# Antibody mutations against a Stormageddonvirus tail assembly chaperone

The binder, an antibody Fv, covers a mixed surface on the tail assembly chaperone of Stormageddonvirus. One part consists of strands and loops studded with glutamates. The other is helical, with small hydrophobic residues set among charged side chains and a tyrosine.

Target sequence: MAAKHDPTNHPFEVGMEVLIDDVNRRGRPLTEAVVSKVGRKLVYATMYGRDVGFRLETRAANDNYGHQSIWTPEEVAERERRAYLDRRLATYGLRSEFGGTKFRELPTEVVEELLEVLDRHAERDSD

Starting binder: VH: EVQLVESGGGLVQPGGSLRLSCAASGFKISHSTMSWVRQAPGKGLEWVATIDKKGNNTYYLDSVKGRFTISRDSSKNTLYLQMNSLRAEDTAVYYCAPYMGLYNRYWGQGTLVTVSS VL: DIQMTQSPSSLSASVGDRVTITCKASQNVDFKVAWYQQKPGKAPKTLIYLPSLRATGVPSRFSGSGSGTDFTLTISSLQPEDFATYFCLQSDSSPPTFGQGTKVEIK

Predicted structure:
């Protein structure tokens, strides 16, 4: 299920620092960019001297492939935090079907509460 | 291209005052949490002060609280550090950096403050 | 305050060596560690954040890893321009705190 964002409630402002992820460039740095324009359905960031448009609803580049996406630094931090928490759940054997994490649909604070309980139980057993 | 230029450092006697400035370009400082970080000669890095992107909240290292004031002028895209009642232990190079809540991504060149009799 | 302890405090290495620098937090800081490079007389330069993402323009020989209390910066093949002091930073708790630094010197 692809995430949808509300185009009328987004964090982007002209002059804001943003990070561009590209699924075809995994293992390479995220591209640093600055927001140049905010429209009704698109946000634009200057990359390599050119303005590139991203759909506000999907955060994907306004092209046919959607390989690039636009994020705030705070959103990248939250994405990395959630990946860390999901990996910790996996060490307890908690996985969705076929190794995916059904828990990705839970709010992050619920995942944190689950890990707190699991960690307390594991500490007792290690004694 | 993001650039940060600190200025206003110099030699000052204990009890004196200085105002540091950091002129930013390539982004708007009103969209970033902005920080001052200092480094005493031969020493490590020390966080000094932060102003959040809304401008509502300021945070200070305990030893400078009440003496230093962080502020900004968004129309000039410039961050300030007013330093009063300076002490010898405030001697350091002062850096301006956007602090995105998790790390300082860009650094200026720094400005040297020397507090000496 | 959270203490960040770097090891080693200094090391000597030759061009081409693999270099590993560690940073240990006094308490769990999750994933919220960054690494900086500083050359004499220069400002720090951001290398790694969160704790494995490279900043723009940082060569792929630099990598970061870790979580919780133990974090590592690795330089896979040391180059002449890499002789510098390296710092870690935690940003999980206020105030953000830096490690004391690791000086990497030419052998």
């Amino acid at each position: 299920m692809a995430a949808k964002h509300d185009p009328t409630n987004h964090p982007f402002e002209v002059g804001m620092e943003v990070l561009i992820d590209d699924v075809n460039r995994r293992g390479r740095p995220l591209t640093e960019a600055v927001v140049s324009k905010v429209g009704r359905k698109l946000v634009y960031a200057t990359m390599y001297g050119r303005d590139v448009g991203f759909r506000l609803e999907t955060r994907a580049a306004n092209d046919n492939y959607g390989h690039q996406s636009i994020w705030t630094p705070e959103e990248v931090a939250e994405r990395e935090r959630r990946a860390y928490l999901d990996r910790r759940l996996a060490t307890y054997g908690l996985r969705s079907e076929f190794g995916g994490t059904k828990f990705r649909e839970l709010p992050t604070e619920v995942v944190e509460e689950l890990l707190e309980v699991l960690d307390r139980h594991a500490e007792r057993d290690s004694d | 291209e993001v650039q940060l230029v600190e200025s206003g450092g110099g030699l000052v006697q204990p009890g004196g005052s200085l105002r540091l400035s950091c002129a930013a370009s390539g982004f708007k400082i009103s969209h970033s949490t902005m920080s001052w970080v200092r480094q005493a000669p031969g020493k490590g890095l020390e966080w000094v002060a932060t102003i959040d992107k809304k401008g509502n909240n300021t945070y200070y290292l305990d030893s400078v609280k009440g003496r230093f004031t962080i502020s900004r002028d968004s129309s000039k895209n410039t961050l300030y550090l007013q330093m009063n009642s300076l002490r010898a232990e405030d001697t350091a190079v002062y850096y301006c950096a956007p602090y995105m809540g998790l790390y300082n991504r860009y650094w200026g060149q720094g400005t040297l403050v020397t507090v000496s009799s | 305050d959270i203490q960040m302890t770097q090891s080693p405090s200094s090391l000597s290495a030759s061009v081409g060596d693999r270099v590993t620098i560690t940073c240990k937090a006094s308490q769990n800081v999750d994933f919220k560690v960054a690494w900086y490079q500083q050359k004499p007389g220069k400002a720090p330069k951001t290398l790694i954040y969160l704790p494995s993402l490279r900043a723009t323009g940082v060569p792929s020989r630099f990598s970061g890893s870790g979580s919780g209390t133990d974090f590592t910066l690795t330089i896979s093949s040391l180059q002449p321009e890499d002789f510098a002091t390296y710092f870690c930073l935690q940003s999980d708790s206020s105030p953000p705190t830096f490690g004391q630094g690791t000086k990497v010197e030419i052998k």

Numbering is sequential along each chain, and binder residues are labelled heavy or light. All structures and binding outcomes here are computational predictions, and none has been measured.

## Round 1: heavy p.Lys53Arg

This CDR-H2 mutation is predicted to impair binding and is dropped. The lysine forms a salt bridge with target Glu74. Arginine keeps the charge in a longer, broader side chain, but the variant cannot be placed reliably on the target, so the cause is unclear.

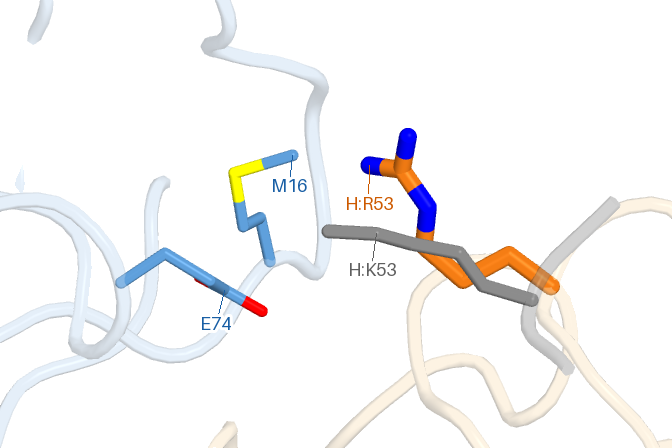
Heavy p.Lys53Arg, with the old side chain gray, the new one orange, and target Met16 and Glu74 blue. Throughout, dashed lines are the polar contacts of just the one model drawn; the description keeps to bonds found in a majority of the models.

## Round 2: heavy p.Leu102Asn and light p.Leu53Ile

Computed binding goes down, and both leucines stay. Heavy Leu102 only grazes target Ala77, while light Leu53 rests against target Glu80. One mutation adds polarity and the other moves a branch nearer the backbone. The new pose is uncertain, and neither can be singled out.

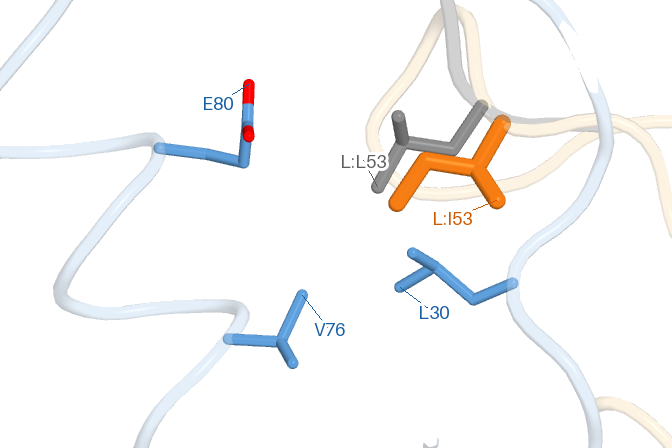
Light p.Leu53Ile, overlaid on the earlier pose, with target Leu30, Val76 and Glu80.

## Round 3: heavy p.Arg105Tyr and light p.Arg54Ser

This variant is predicted to bind far more weakly and is discarded. Heavy Arg105 lies against target Glu32, and light Arg54 hydrogen-bonds to the backbone of target Gly27. Removing two positive charges from beside an acidic surface is plausibly costly, though no dependable model shows the new contacts.

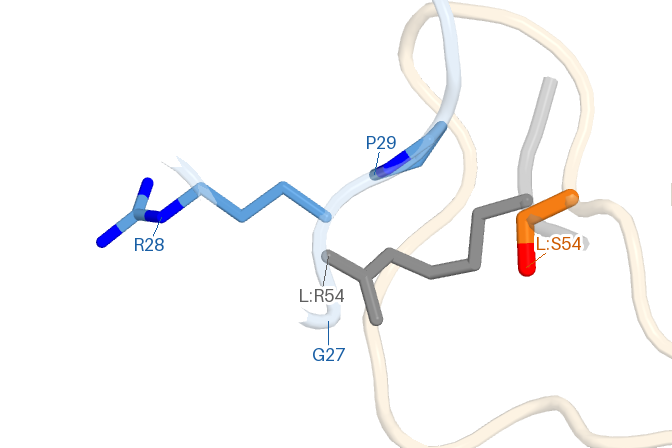
Light p.Arg54Ser beside target Gly27, Arg28 and Pro29.

## Round 4: light p.Thr56Asn

The mutation is predicted to be harmless, but brings no gain and is not kept. Threonine hydrogen-bonds to target Glu32, whereas asparagine simply leans on it, suggesting that this bond is dispensable.

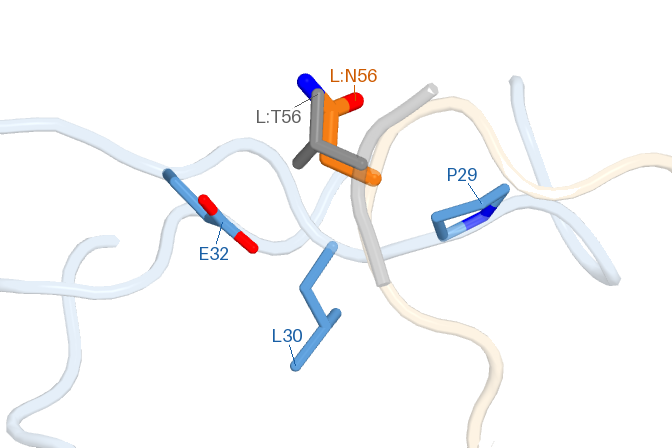
Light p.Thr56Asn with target Pro29, Leu30 and Glu32.

## Round 5: heavy p.Lys28Asn

Computed binding goes up, making this the best design so far. Both side chains occupy a CDR-H1 position that touches target Gly15 and shares a backbone-to-backbone hydrogen bond with it. These unchanged contacts do not explain the gain.

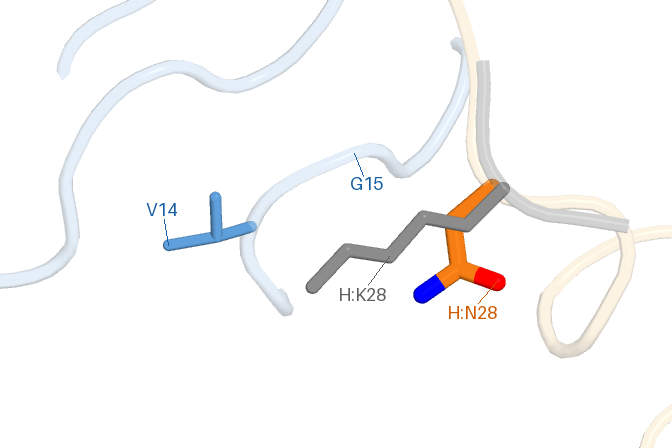
Heavy p.Lys28Asn beside target Val14 and Gly15.

## Round 6: heavy p.Gly26Ala and light p.Asp30Phe

Together these are predicted to be very harmful, and neither is kept. Heavy position 26 skims target Val34 before and after. Light Asp30, salt-bridged to target Arg81 at the start, sits against target Tyr84 in the best design so far. Phenylalanine hardly reaches that ring and removes the negative charge, which may account for part of the loss.

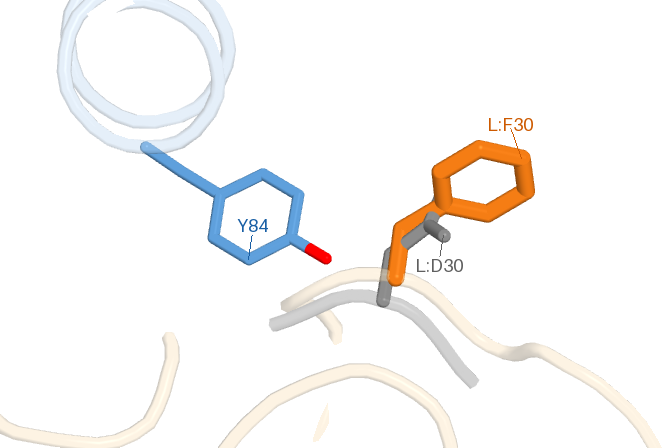
Light p.Asp30Phe with target Tyr84.

## Round 7: heavy p.Ser32Leu

The leucine variant is predicted to bind more weakly, so serine stays. Its hydroxyl hydrogen-bonds to target Glu17, whereas the nonpolar leucine only brushes that residue. The salt bridge from heavy Lys53 to target Glu74 also disappears, and both losses probably contribute.

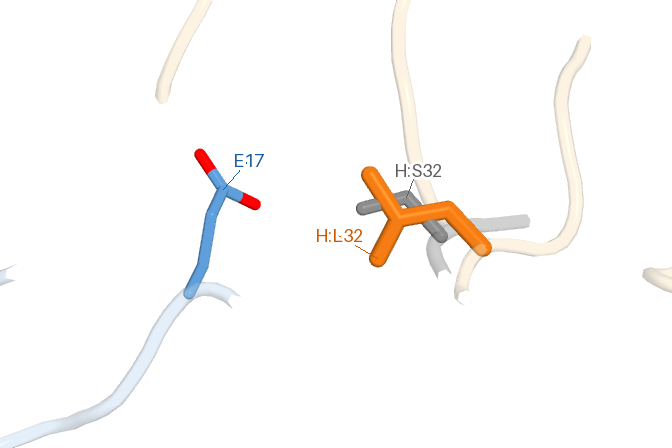
Heavy p.Ser32Leu beside target Glu17.

## Round 8: heavy p.Gly26Lys

Computed binding goes down, and glycine is retained. Either residue makes only marginal contact with target Val34, so the contacts offer no explanation. Glycine may permit a CDR-H1 backbone shape that other residues resist.

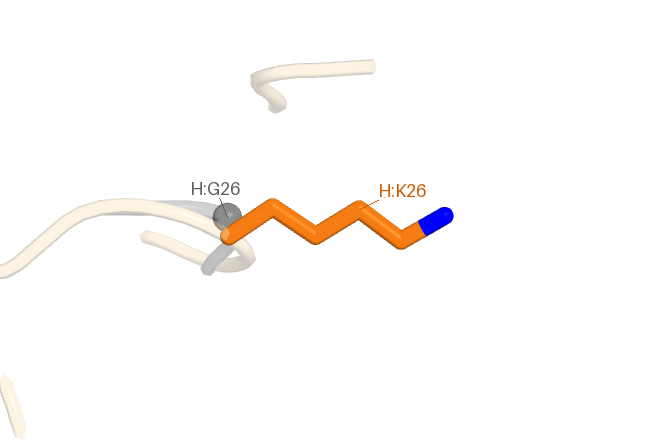
Heavy p.Gly26Lys, with no target residue near enough to draw.

## Round 9: light p.Leu50Asn and light p.Leu53Asn

The pair is predicted to impair binding severely and is rejected. These CDR-L2 leucines cover the target helix, light Leu50 at target Ala77 and Glu80, and light Leu53 at the same glutamate. Polar amides probably suit the carbon-rich parts of those residues poorly, although the variant's placement is unresolved.

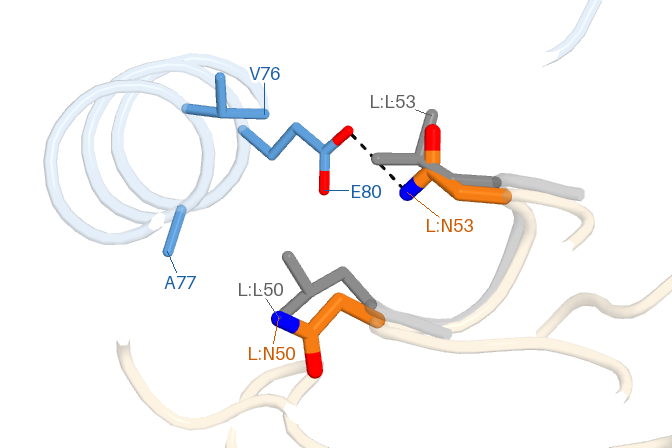
Light p.Leu50Asn and p.Leu53Asn with target Val76, Ala77 and Glu80.

## Round 10: heavy p.Arg105Phe and light p.Asp30Tyr

Computed binding goes down sharply, and both mutations are dropped. In the best design so far, heavy Arg105 forms a salt bridge with target Glu32, and light Asp30 meets target Tyr84. The variant adopts a different pose in which neither aromatic residue holds a stable contact. The lost charge pairing is a possible cause.

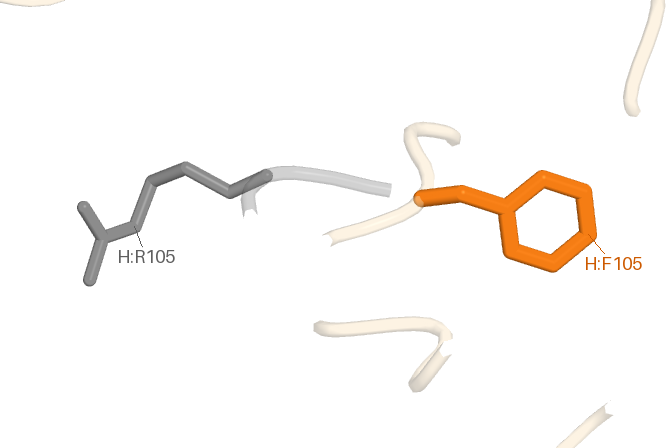
Heavy p.Arg105Phe, with the old binder overlaid on the new pose and no target residue near enough to draw.

## Round 11: heavy p.Asn28His and light p.Leu50His

With these histidines, the design is predicted to bind much more weakly and is set aside. Heavy Asn28 pairs with the backbone of target Gly15, and light Leu50 covers target Ala77 and Glu80. A polar ring may fit poorly against the helix, but there is no trustworthy pose, and the two effects cannot be separated.

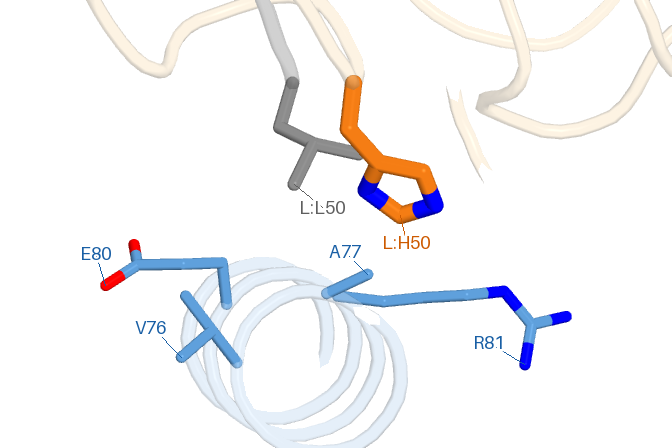
Light p.Leu50His with target Val76, Ala77, Glu80 and Arg81.

## Round 12: heavy p.Met100Arg

This CDR-H3 mutation is predicted to be harmful and is not adopted. Methionine lies against target Glu17 and Pro73. Arginine hydrogen-bonds to the backbone of target Glu17 and forms a salt bridge with target Glu74, but heavy Lys53 loses its own bridge to that glutamate. The two positive side chains appear to compete for one partner.

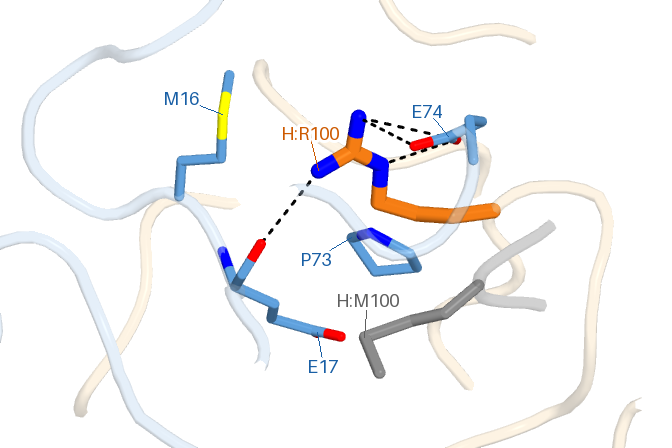
Heavy p.Met100Arg among target Met16, Glu17, Pro73 and Glu74.

## Round 13: heavy p.Tyr103Ile and light p.Asp30Glu

The combination is predicted to improve binding, and both mutations join the best design so far. Heavy Tyr103 scarcely meets target Leu19, whereas isoleucine nestles against target Leu19 and Pro73. Light Glu30 preserves the negative charge and the contact with target Tyr84. Better hydrophobic packing is a likely explanation, though neither mutation is tested alone.

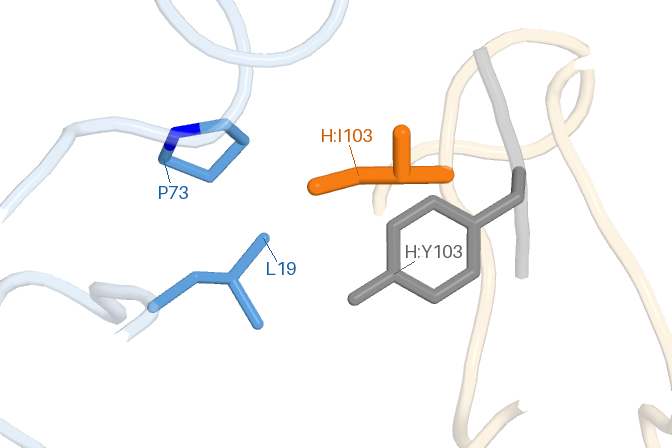
Heavy p.Tyr103Ile beside target Leu19 and Pro73.

## Round 14: light p.Ser52Ala and light p.Leu53Tyr

Computed binding is essentially unchanged, so neither is carried forward. Light position 52 has no lasting contact in either form. Light Tyr53 extends leucine's contact with target Glu80 to target Leu30 and Val76, and hydrogen-bonds to target Arg79 and Glu80. Light Asn28 also gains a hydrogen bond to target Tyr84, but light Leu50 leaves target Glu80, perhaps offsetting the additions.

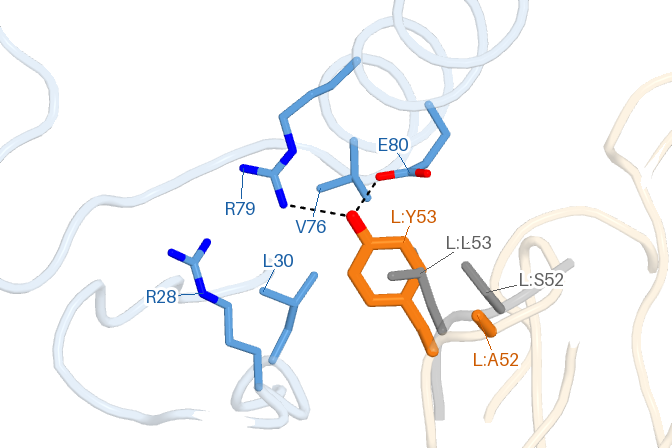
Light p.Leu53Tyr and p.Ser52Ala with target Arg28, Leu30, Val76, Arg79 and Glu80.

## Round 15: light p.Ser52Tyr and light p.Ala55Val

These mutations are predicted to be harmless without helping, and are left out. Light Tyr52 adds a hydrogen bond to target Glu80, while light Val55, like alanine, only grazes target Pro29 and Glu32. Heavy Arg105 loses its packing against target Glu32, which may cancel any benefit.

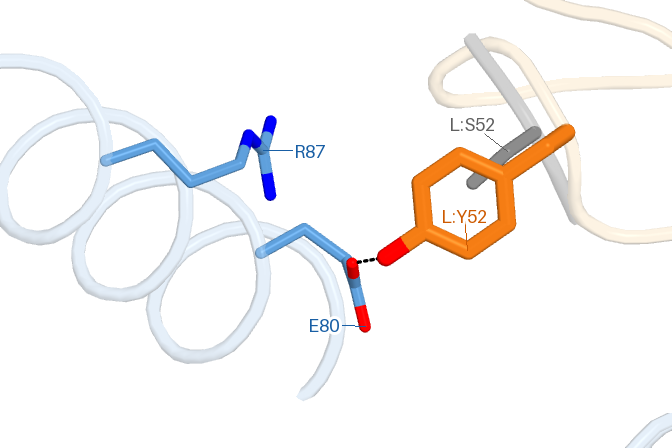
Light p.Ser52Tyr with target Glu80 and Arg87.

## Round 16: heavy p.Tyr99Phe and heavy p.Met100Ser

This variant is predicted to bind more tightly and becomes the best design so far. Heavy Tyr99 touches target Pro73 and hydrogen-bonds to target Glu74, and phenylalanine gives up both contacts. Heavy Met100 has no consistent contact by this stage, but serine settles against target Pro73. Heavy Ile103 trades target Leu19 for Val76, and light Arg54 gains contact with target Pro29. Together, the mutations may let CDR-H3 sit better on the helix.

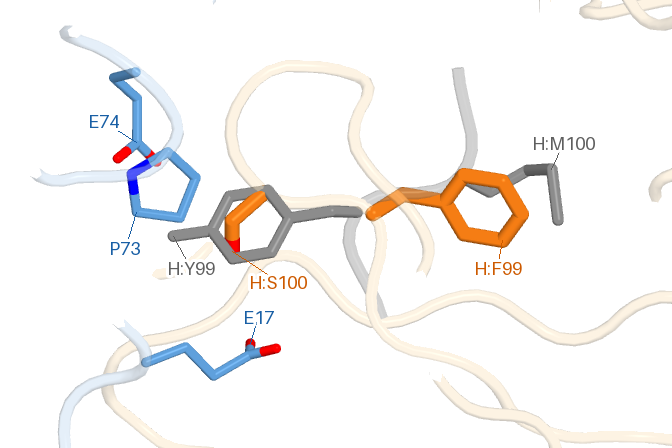
Heavy p.Tyr99Phe and p.Met100Ser with target Glu17, Pro73 and Glu74.

## Round 17: heavy p.Tyr106Asp and light p.Phe31Leu

Computed binding goes down steeply, and the pair is discarded. Heavy Tyr106 rests on target Glu32 and hydrogen-bonds to it. Aspartate loses that hold and is probably repelled by the like charge. Nearby contacts rearrange, with heavy Ser100 leaving target Pro73 and heavy Arg105 pairing with target Glu17. Light Leu31 keeps phenylalanine's contacts with target Glu80, Arg81 and Tyr84, though it may still share in the loss.

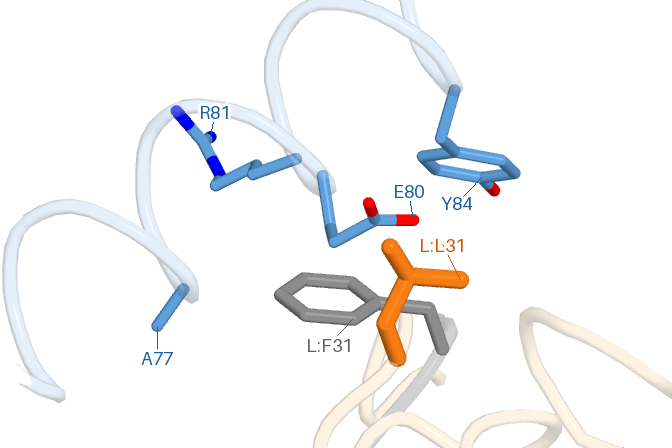
Light p.Phe31Leu with target Ala77, Glu80, Arg81 and Tyr84.

## The resulting design

The best design overall carries heavy p.Lys28Asn, p.Tyr99Phe, p.Met100Ser and p.Tyr103Ile, plus light p.Asp30Glu. It is predicted to bind far more tightly than the starting binder, and its interface is modelled with confidence.

Final binder: VH: EVQLVESGGGLVQPGGSLRLSCAASGFNISHSTMSWVRQAPGKGLEWVATIDKKGNNTYYLDSVKGRFTISRDSSKNTLYLQMNSLRAEDTAVYYCAPFSGLINRYWGQGTLVTVSS VL: DIQMTQSPSSLSASVGDRVTITCKASQNVEFKVAWYQQKPGKAPKTLIYLPSLRATGVPSRFSGSGSGTDFTLTISSLQPEDFATYFCLQSDSSPPTFGQGTKVEIK

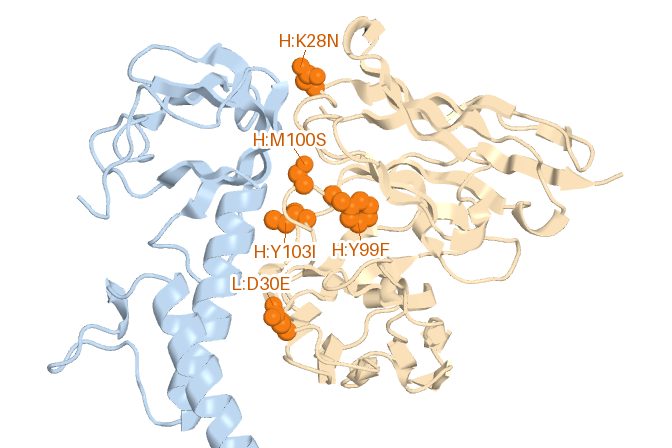
The whole final complex, with the target pale blue, the binder pale orange and the mutated side chains as orange spheres.

## What this target wants

Across the acidic surface, the predictions favor well-placed positive charges and hydrogen-bond donors: heavy Lys53 at target Glu74, heavy Ser32 at target Glu17, and heavy Arg105 and Tyr106 at target Glu32. Heavy Asn28 and light Arg54 hold the target's loop backbones.

Along the helix, they favor hydrophobic side chains at heavy 103 and light 31, 50 and 53. A small heavy Ser100 paired with heavy Phe99 and an acidic light position 30 are also favored, although much of this evidence comes from paired mutations.

The predictions argue against small polar replacements for the two CDR-L2 leucines, aromatic residues at light 30 or heavy 105, an acid facing target Glu32, a second positive charge competing for target Glu74, and replacing heavy Gly26. Extra contacts alone do not reliably raise computed binding.